User: The target is a DUF3284 domain-containing protein from Streptococcus.

Target sequence: MIISAEGDVSIHHCFEAMLISLQEDYRQNTLRQLSRDDIKAGINYVKHYGKYKERTVRVLITALEAPQLYTACFSSNHGIKELAYQLEALGENRTRITYSYDYHPLDIFQKANQFIVGKLFKKSLERQSQAQLAALIQYAKQLQQPSSL

Starting binder: MSEAERIFRSAVRLVKNAKRSVEDQNAEGPGPLSEVSTPEFYREVRREARKFLNSVLEKLEKAEK

This is the structural model for those sequences.
């Protein structure tokens, strides 16, 4: 899947929003703080999700090249997802963010399962990913223009 | 159990497994972005799953006539 969105916000604030989101996710799943100085490729942790936090995935940050590249790998017993955020400055205060991912099923049952996902849920996944990109851009705008009294 | 019942139970299992995979794929993303629109997303996934299973059931009923 490949999708993109544009926003009237600097590339640096978009990348900052991604780093802050990573710090919060790390804290929520490990109960430890990830300091700004420790944010680099090679960070890994277990993320818990599902209604009762019963599902797990191992997160590995594979590249962090400020301000234009953020890549990660998500590994479970069902498959491996590789994702990338690529940021392009279109101007001083305008950015394009391209989100892409590939999903690699671990066996033939998961491969067949992914075919059904593509038939039934592809558009749903695309809409959800677009909503997440829009939220990232809005958060980046808030970082750039915080409230003043 | 009838052949139609066996086919429908297999379709339910396939859809349940695909739904689980979609939930897993939604969880990946930087930080709390995975929580954005998640209730709406899960409602949409359930709707598409139900629509598919209803279509399978309808075809099985026609085939038994």
């Amino acid at each position: 899947m490949i999708i993109s969105a544009e926003g009237d916000v600097s590339i640096h604030h978009c990348f900052e929003a991604m780093l802050i989101s990573l710090q919060e996710d790390y804290r929520q799943n490990t109960l430890r703080q990830l300091s700004r100085d420790d944010i680099k490729a090679g960070i890994n942790y277990v993320k818990h999700y599902g209604k009762y936090k019963e599902r797990t995935v191992r997160v590995l940050i594979t590249a962090l090249e400020a301000p234009q590249l953020y890549t990660a790998c998500f590994s479970s017993n069902h498959g491996i997802k590789e994702l990338a955020y690529q940021l392009e400055a279109l101007g001083e205060n305008r950015t394009r963010i391209t989100y892409s991912y590939d999903y690699h099923p671990l066996d033939i049952f998961q491969k067949a399962n992914q075919f059904i996902v593509g038939k039934l849920f592809k558009k749903s996944l695309e809409r959800q990913s677009q909503a997440q990109l829009a939220a990232l851009i809005q958060y980046a705008k808030q970082l750039q223009q915080p409230s003043s009294l | 159990m009838s052949e139609a019942e066996r086919i429908f139970r297999s379709a339910v299992r396939l859809v349940k497994n695909a739904k689980r995979s979609v939930e897993d794929q939604n969880a990946e993303g930087p930080g709390p972005l995975s929580e954005v629109s998640t209730p709406e997303f899960y409602r949409e996934v359930r709707r598409e799953a139900r629509k598919f299973l209803n279509s399978v059931l309808e075809k099985l009923e026609k085939a038994e006539k």

All structures and binding changes discussed here are predictions, not measurements.

What do the binder's loop substitutions P30R and G31L do?

Reply: Predicted binding is essentially unchanged, so the starting design remains the parent, the best so far. R30 gives up proline's packing against target Y85, while L31 reaches target L136. Hydrogen bonds to target Q128 and Q132 disappear elsewhere, so gains and losses may cancel.

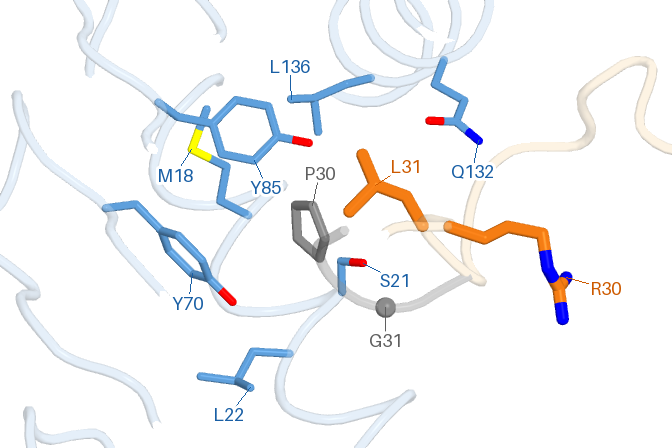
P30R and G31L near target Y85 and L136, with old side chains gray, new ones orange and target residues blue. In every panel, a dashed line is a polar contact in that particular model; the discussion ignores those that don't recur across predictions.

User: What about L33T in the loop and E44Y in helix 2?

Reply: This candidate is predicted to diminish binding sharply. The smaller T33 loses leucine's packing against target Q132, A135 and L136, plus a backbone hydrogen bond. Y44 forfeits glutamate's hydrogen bond to target S124 and salt bridge with R127.

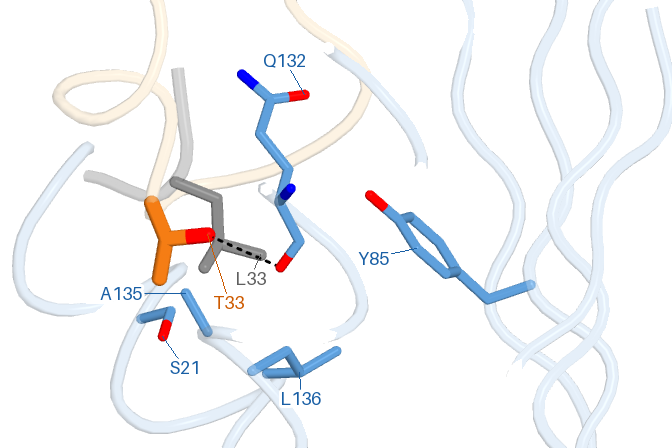
L33T beside target Q132, A135 and L136.

User: And A18L in helix 1, with E35P in the loop?

Reply: Binding is predicted to diminish greatly. Binder A18 originally contacts target N113 and I116, while E35 has no steady partner. No reliable bound arrangement emerges, so crowding by leucine or backbone strain from proline is only a guess.

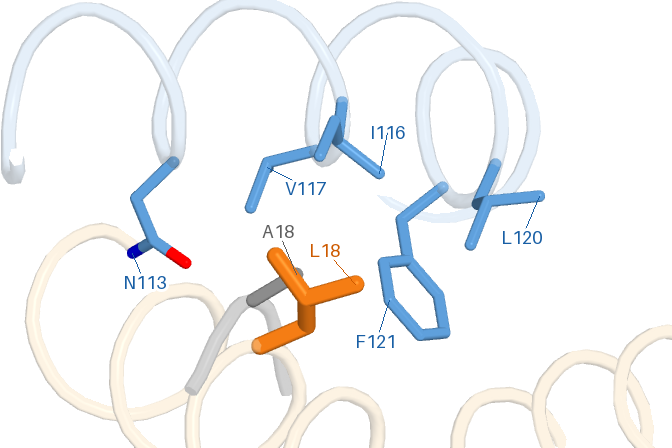
A18L near target N113, I116 and F121.

User: How do K19A in helix 1 and G29S in the loop fare?

Reply: They are predicted to boost binding, and this candidate becomes the parent. A19 keeps lysine's contact with target F121. Glycine 29 only grazes target F74, whereas serine also brushes K47, K81 and Q132. Binder E28 gains a backbone hydrogen bond to target K81, which may help, though neither substitution is isolated.

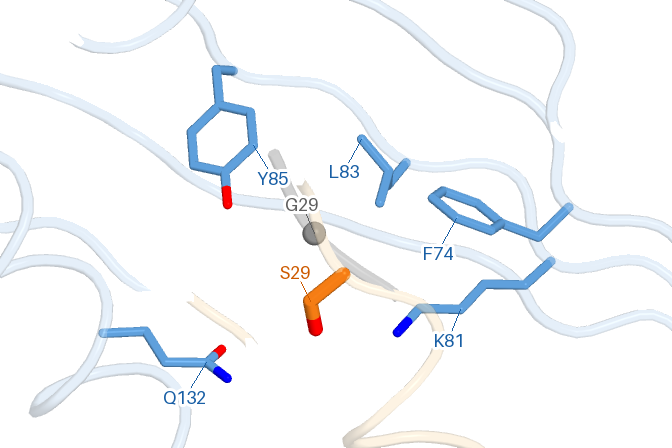
G29S among target F74, K81 and Q132.

User: What happens with D24S and N26G, both in helix 1?

Reply: The pair is predicted to diminish binding. S24 still lies against target Y49 but lacks the charge for aspartate's salt bridge with R55. G26, having no side chain, loses asparagine's hydrogen bonds to target Q128 and Q132.

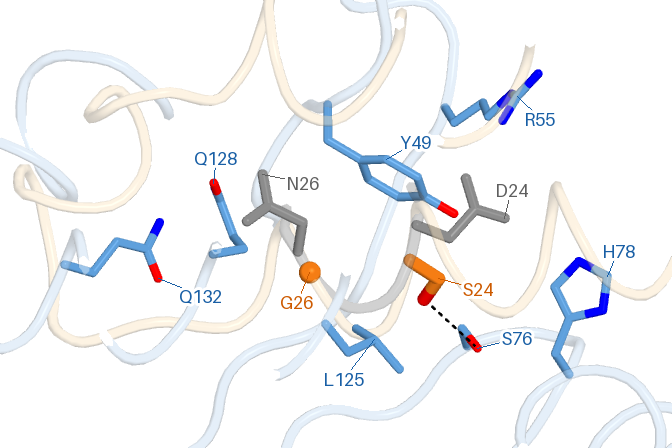
D24S and N26G near target Y49, R55, Q128 and Q132.

User: Suppose N26F is paired with the loop substitution E28D?

Reply: Predicted binding diminishes steeply. F26 rests against target Q128 and Q132, but its ring cannot replace asparagine's hydrogen bonds. The shorter D28 still meets target V57 and F74, yet loses the backbone bond to K81. Packing alone apparently cannot compensate.

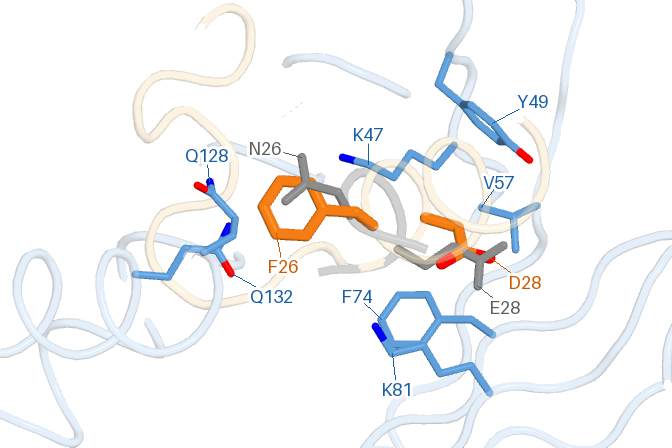
N26F and E28D near target F74, K81, Q128 and Q132.

User: What about P30K and L33Y in the loop?

Reply: These are expected to diminish binding. Proline nestles against target Y70, L83 and Y85; lysine instead lies by target D25 and K47, where the two positive charges may repel. Y33 packs against target A135, L136 and Y139 but loses leucine's backbone bond to Q132.

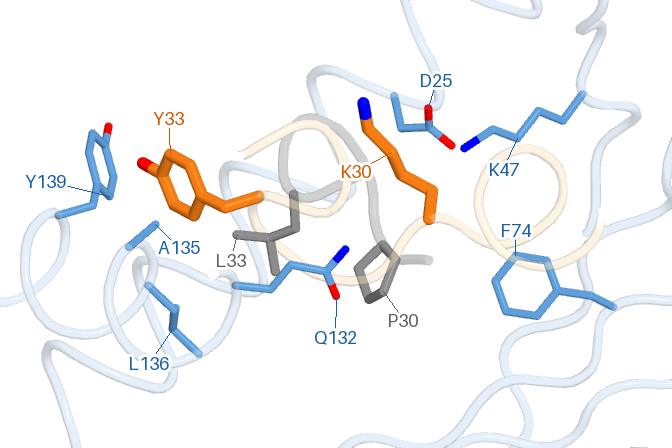
P30K and L33Y near target D25, K47 and Y139.

User: And E28Q with P32I, also in the loop?

Reply: Together they are predicted to boost binding, giving a new parent. Binder Q28 preserves glutamate's contacts with target V57, F74 and K81, suggesting the charge is dispensable. I32 retains proline's packing against target S21 and E24, adding D25 and a backbone hydrogen bond to target S21. Unlike proline, isoleucine has a backbone NH to donate.

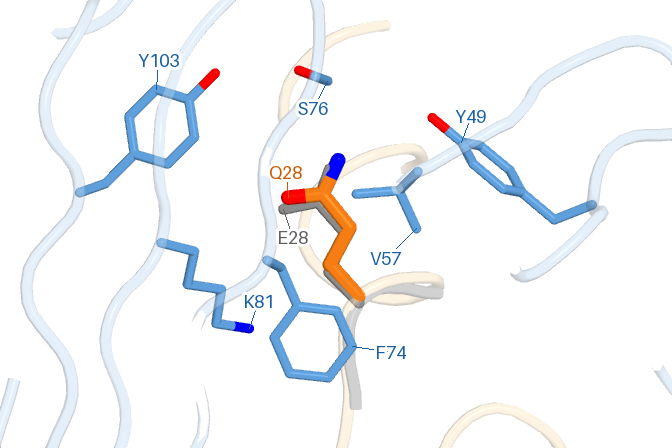
E28Q beside target V57, F74 and K81.

User: How does Q28R do alongside E44Y?

Reply: It is predicted to diminish binding severely in that pairing. The parent's Q28 contacts target V57, F74 and K81, and its E44 pairs with target R127, but this candidate cannot be placed reliably. E44Y now appears in two large setbacks, making it a suspect without clearing arginine.

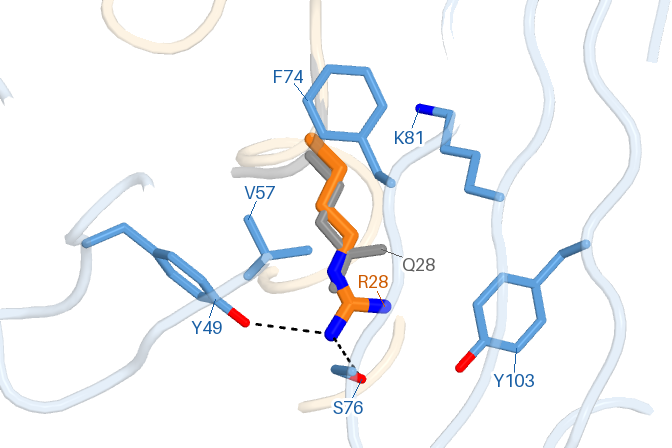
Q28R near target Y49, F74 and K81.

User: What do S29L and V36S do in the loop?

Reply: Modelled binding is greatly diminished. L29 trades serine's hydrogen bond to target Q132 for packing and a backbone bond to target K47. The small, polar S36 loses valine's backbone bond to target Q128 and only skims A131, Q132 and A135. Binder P30 also slips off target L83 and Y85.

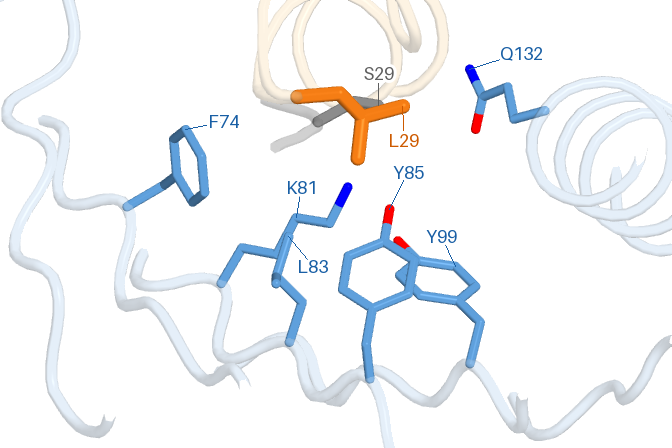
S29L among target F74, L83, Y85 and Q132.

User: What about Q25R and N26Q in helix 1?

Reply: This candidate is predicted to diminish binding. The local contacts do not explain why: R25 keeps target K81, Y103 and Q114 and adds V117, while Q26 still bonds to target Q128 and Q132. Nearby, binder S21 switches from target Q114 to N113, and binder N17 loses its bond to N113.

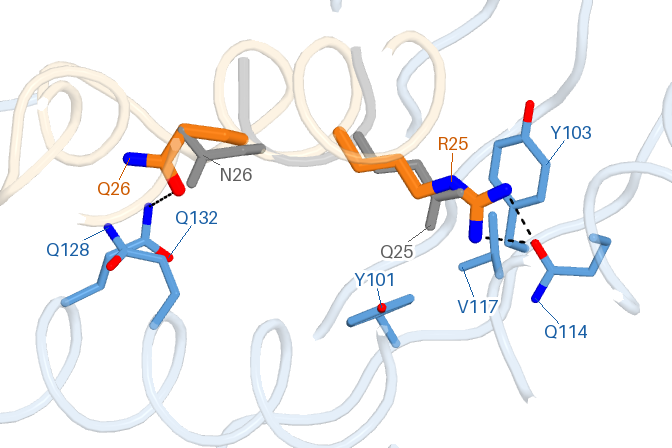
Q25R and N26Q near target Y103, Q114, Q128 and Q132.

User: And L33M in the loop, with F41Y in helix 2?

Reply: Predicted binding holds steady, and the parent stays. Methionine, another flexible hydrophobic residue, keeps leucine's contacts with target Q132 and adds L136. Y41 preserves phenylalanine's packing against target S124 and Q128 but loses L125.

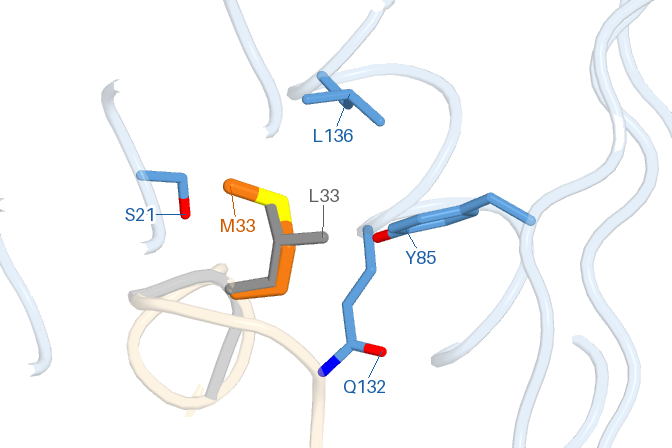
L33M beside target Q132 and L136.

User: What comes of V22F in helix 1 and G31Y in the loop?

Reply: They are predicted to diminish binding drastically. In the parent, V22 fits against target V117, F121 and L125, and G31 makes a backbone bond to target K47. The rings may be too bulky, but there is no dependable bound structure to show it.

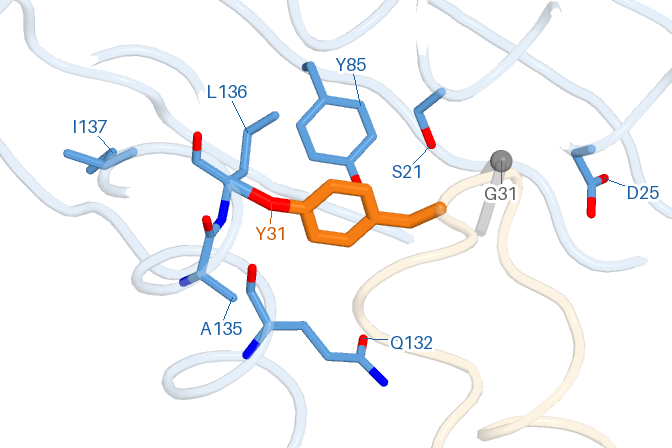
G31Y near target S21, Y85 and L136.

User: How about V22T and D24E in helix 1?

Reply: Little change in binding is predicted, so neither is kept. Threonine, shaped like valine, retains target F121 and L125 but loses V117. Binder E24 exchanges aspartate's salt bridge with target R55 for a hydrogen bond to target Y49, perhaps an even trade.

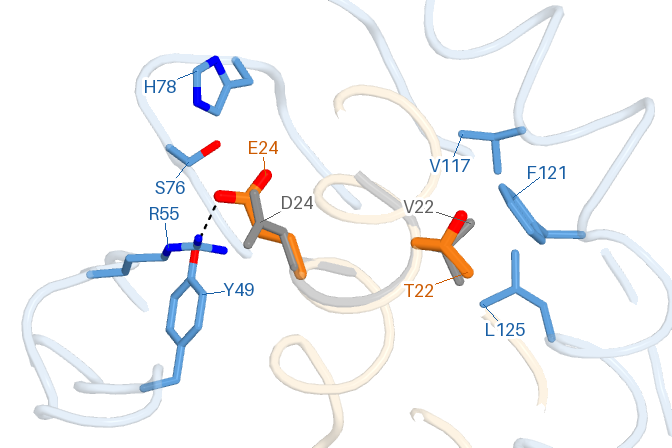
V22T and D24E near target Y49, R55 and F121.

User: What about Q28Y in the loop and T38L in helix 2?

Reply: A boost in binding is predicted, and both pass into the parent. Y28 keeps glutamine's contacts, adds packing against target Y49, K81 and Y103, and hydrogen bonds to target S76. A hydroxyl-bearing ring plausibly suits this aromatic pocket. T38 only grazes target Q128 and L38 has no steady partner, though its contribution cannot be separated.

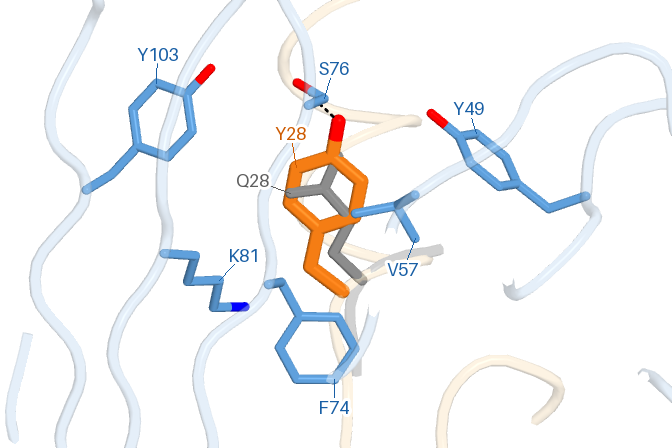
Q28Y among target Y49, F74, S76 and Y103.

User: And the binder's S21E in helix 1, together with G31L?

Reply: Binding is expected to diminish markedly. E21 swaps serine's hydrogen bond to target Q114 for one to Y103. L31 meets target M18, S21 and Y85 but loses glycine's backbone bond to K47. Binder N26 also lets go of target Q128, and binder Y28 of target Y103.

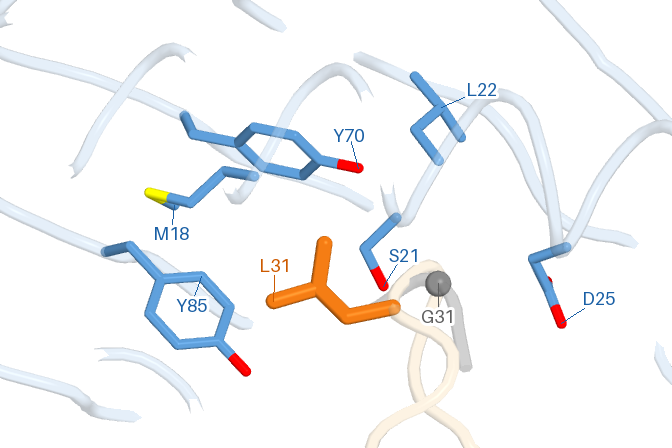
G31L beside target M18, S21 and Y85.

User: What if S21E comes with the loop substitution S37L?

Reply: That pairing is predicted to diminish binding, so the parent stands. L37 packs against target A131, which serine only brushes. E21 again leaves target Q114 for Y103, and binder Y28 again loses that ring, suggesting the two compete for it.

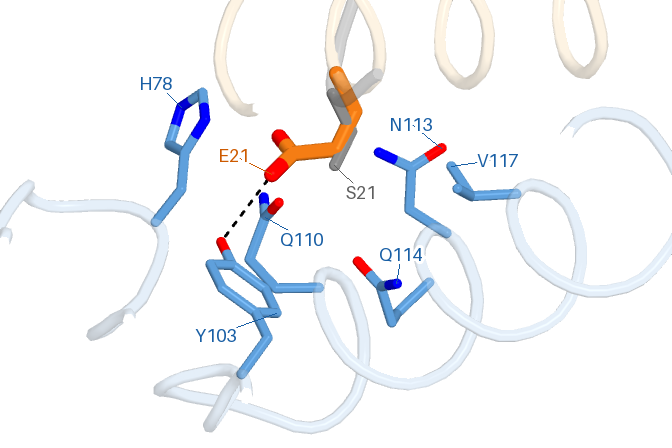
S21E near target Y103, Q114 and V117.

User: Which design is best overall, and what does this target want?

Reply: The best carries K19A, E28Y, G29S, P32I and T38L, together predicted to boost binding greatly over the start.

Its sequence is: MSEAERIFRSAVRLVKNAARSVEDQNAYSPGILSEVSLPEFYREVRREARKFLNSVLEKLEKAEK

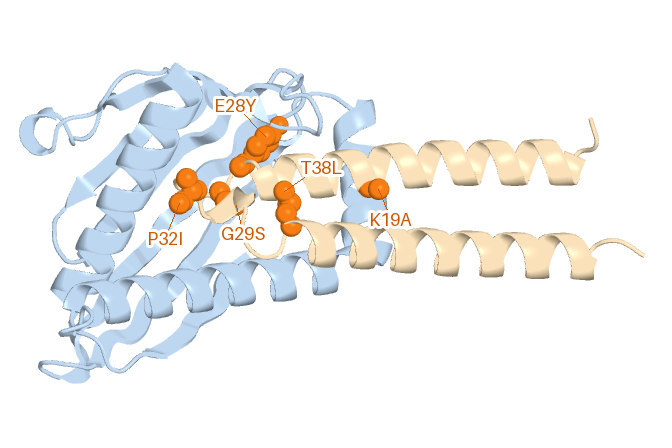
The final complex, with the target pale blue, the binder pale orange and side chains differing from the start as orange spheres.

In the binder's loop, the predictions favor tyrosine at 28 among the target's aromatic rings, serine at 29, proline and glycine at 30 and 31, and nonaromatic hydrophobic side chains at 32, 33 and 36. In helix 1, they favor small residues at 18, 19 and 21, a valine-sized one at 22, an acid at 24, and the amides Q25 and N26 for hydrogen bonding. In helix 2, they favor a ring at 41 and glutamate at 44, facing target R127.

They disfavor candidates that add bulk at binder 18 or 22, put glutamate at 21, or strip hydrogen bonds from 26 or 44. Because the substitutions come in pairs, each single-position preference remains an inference.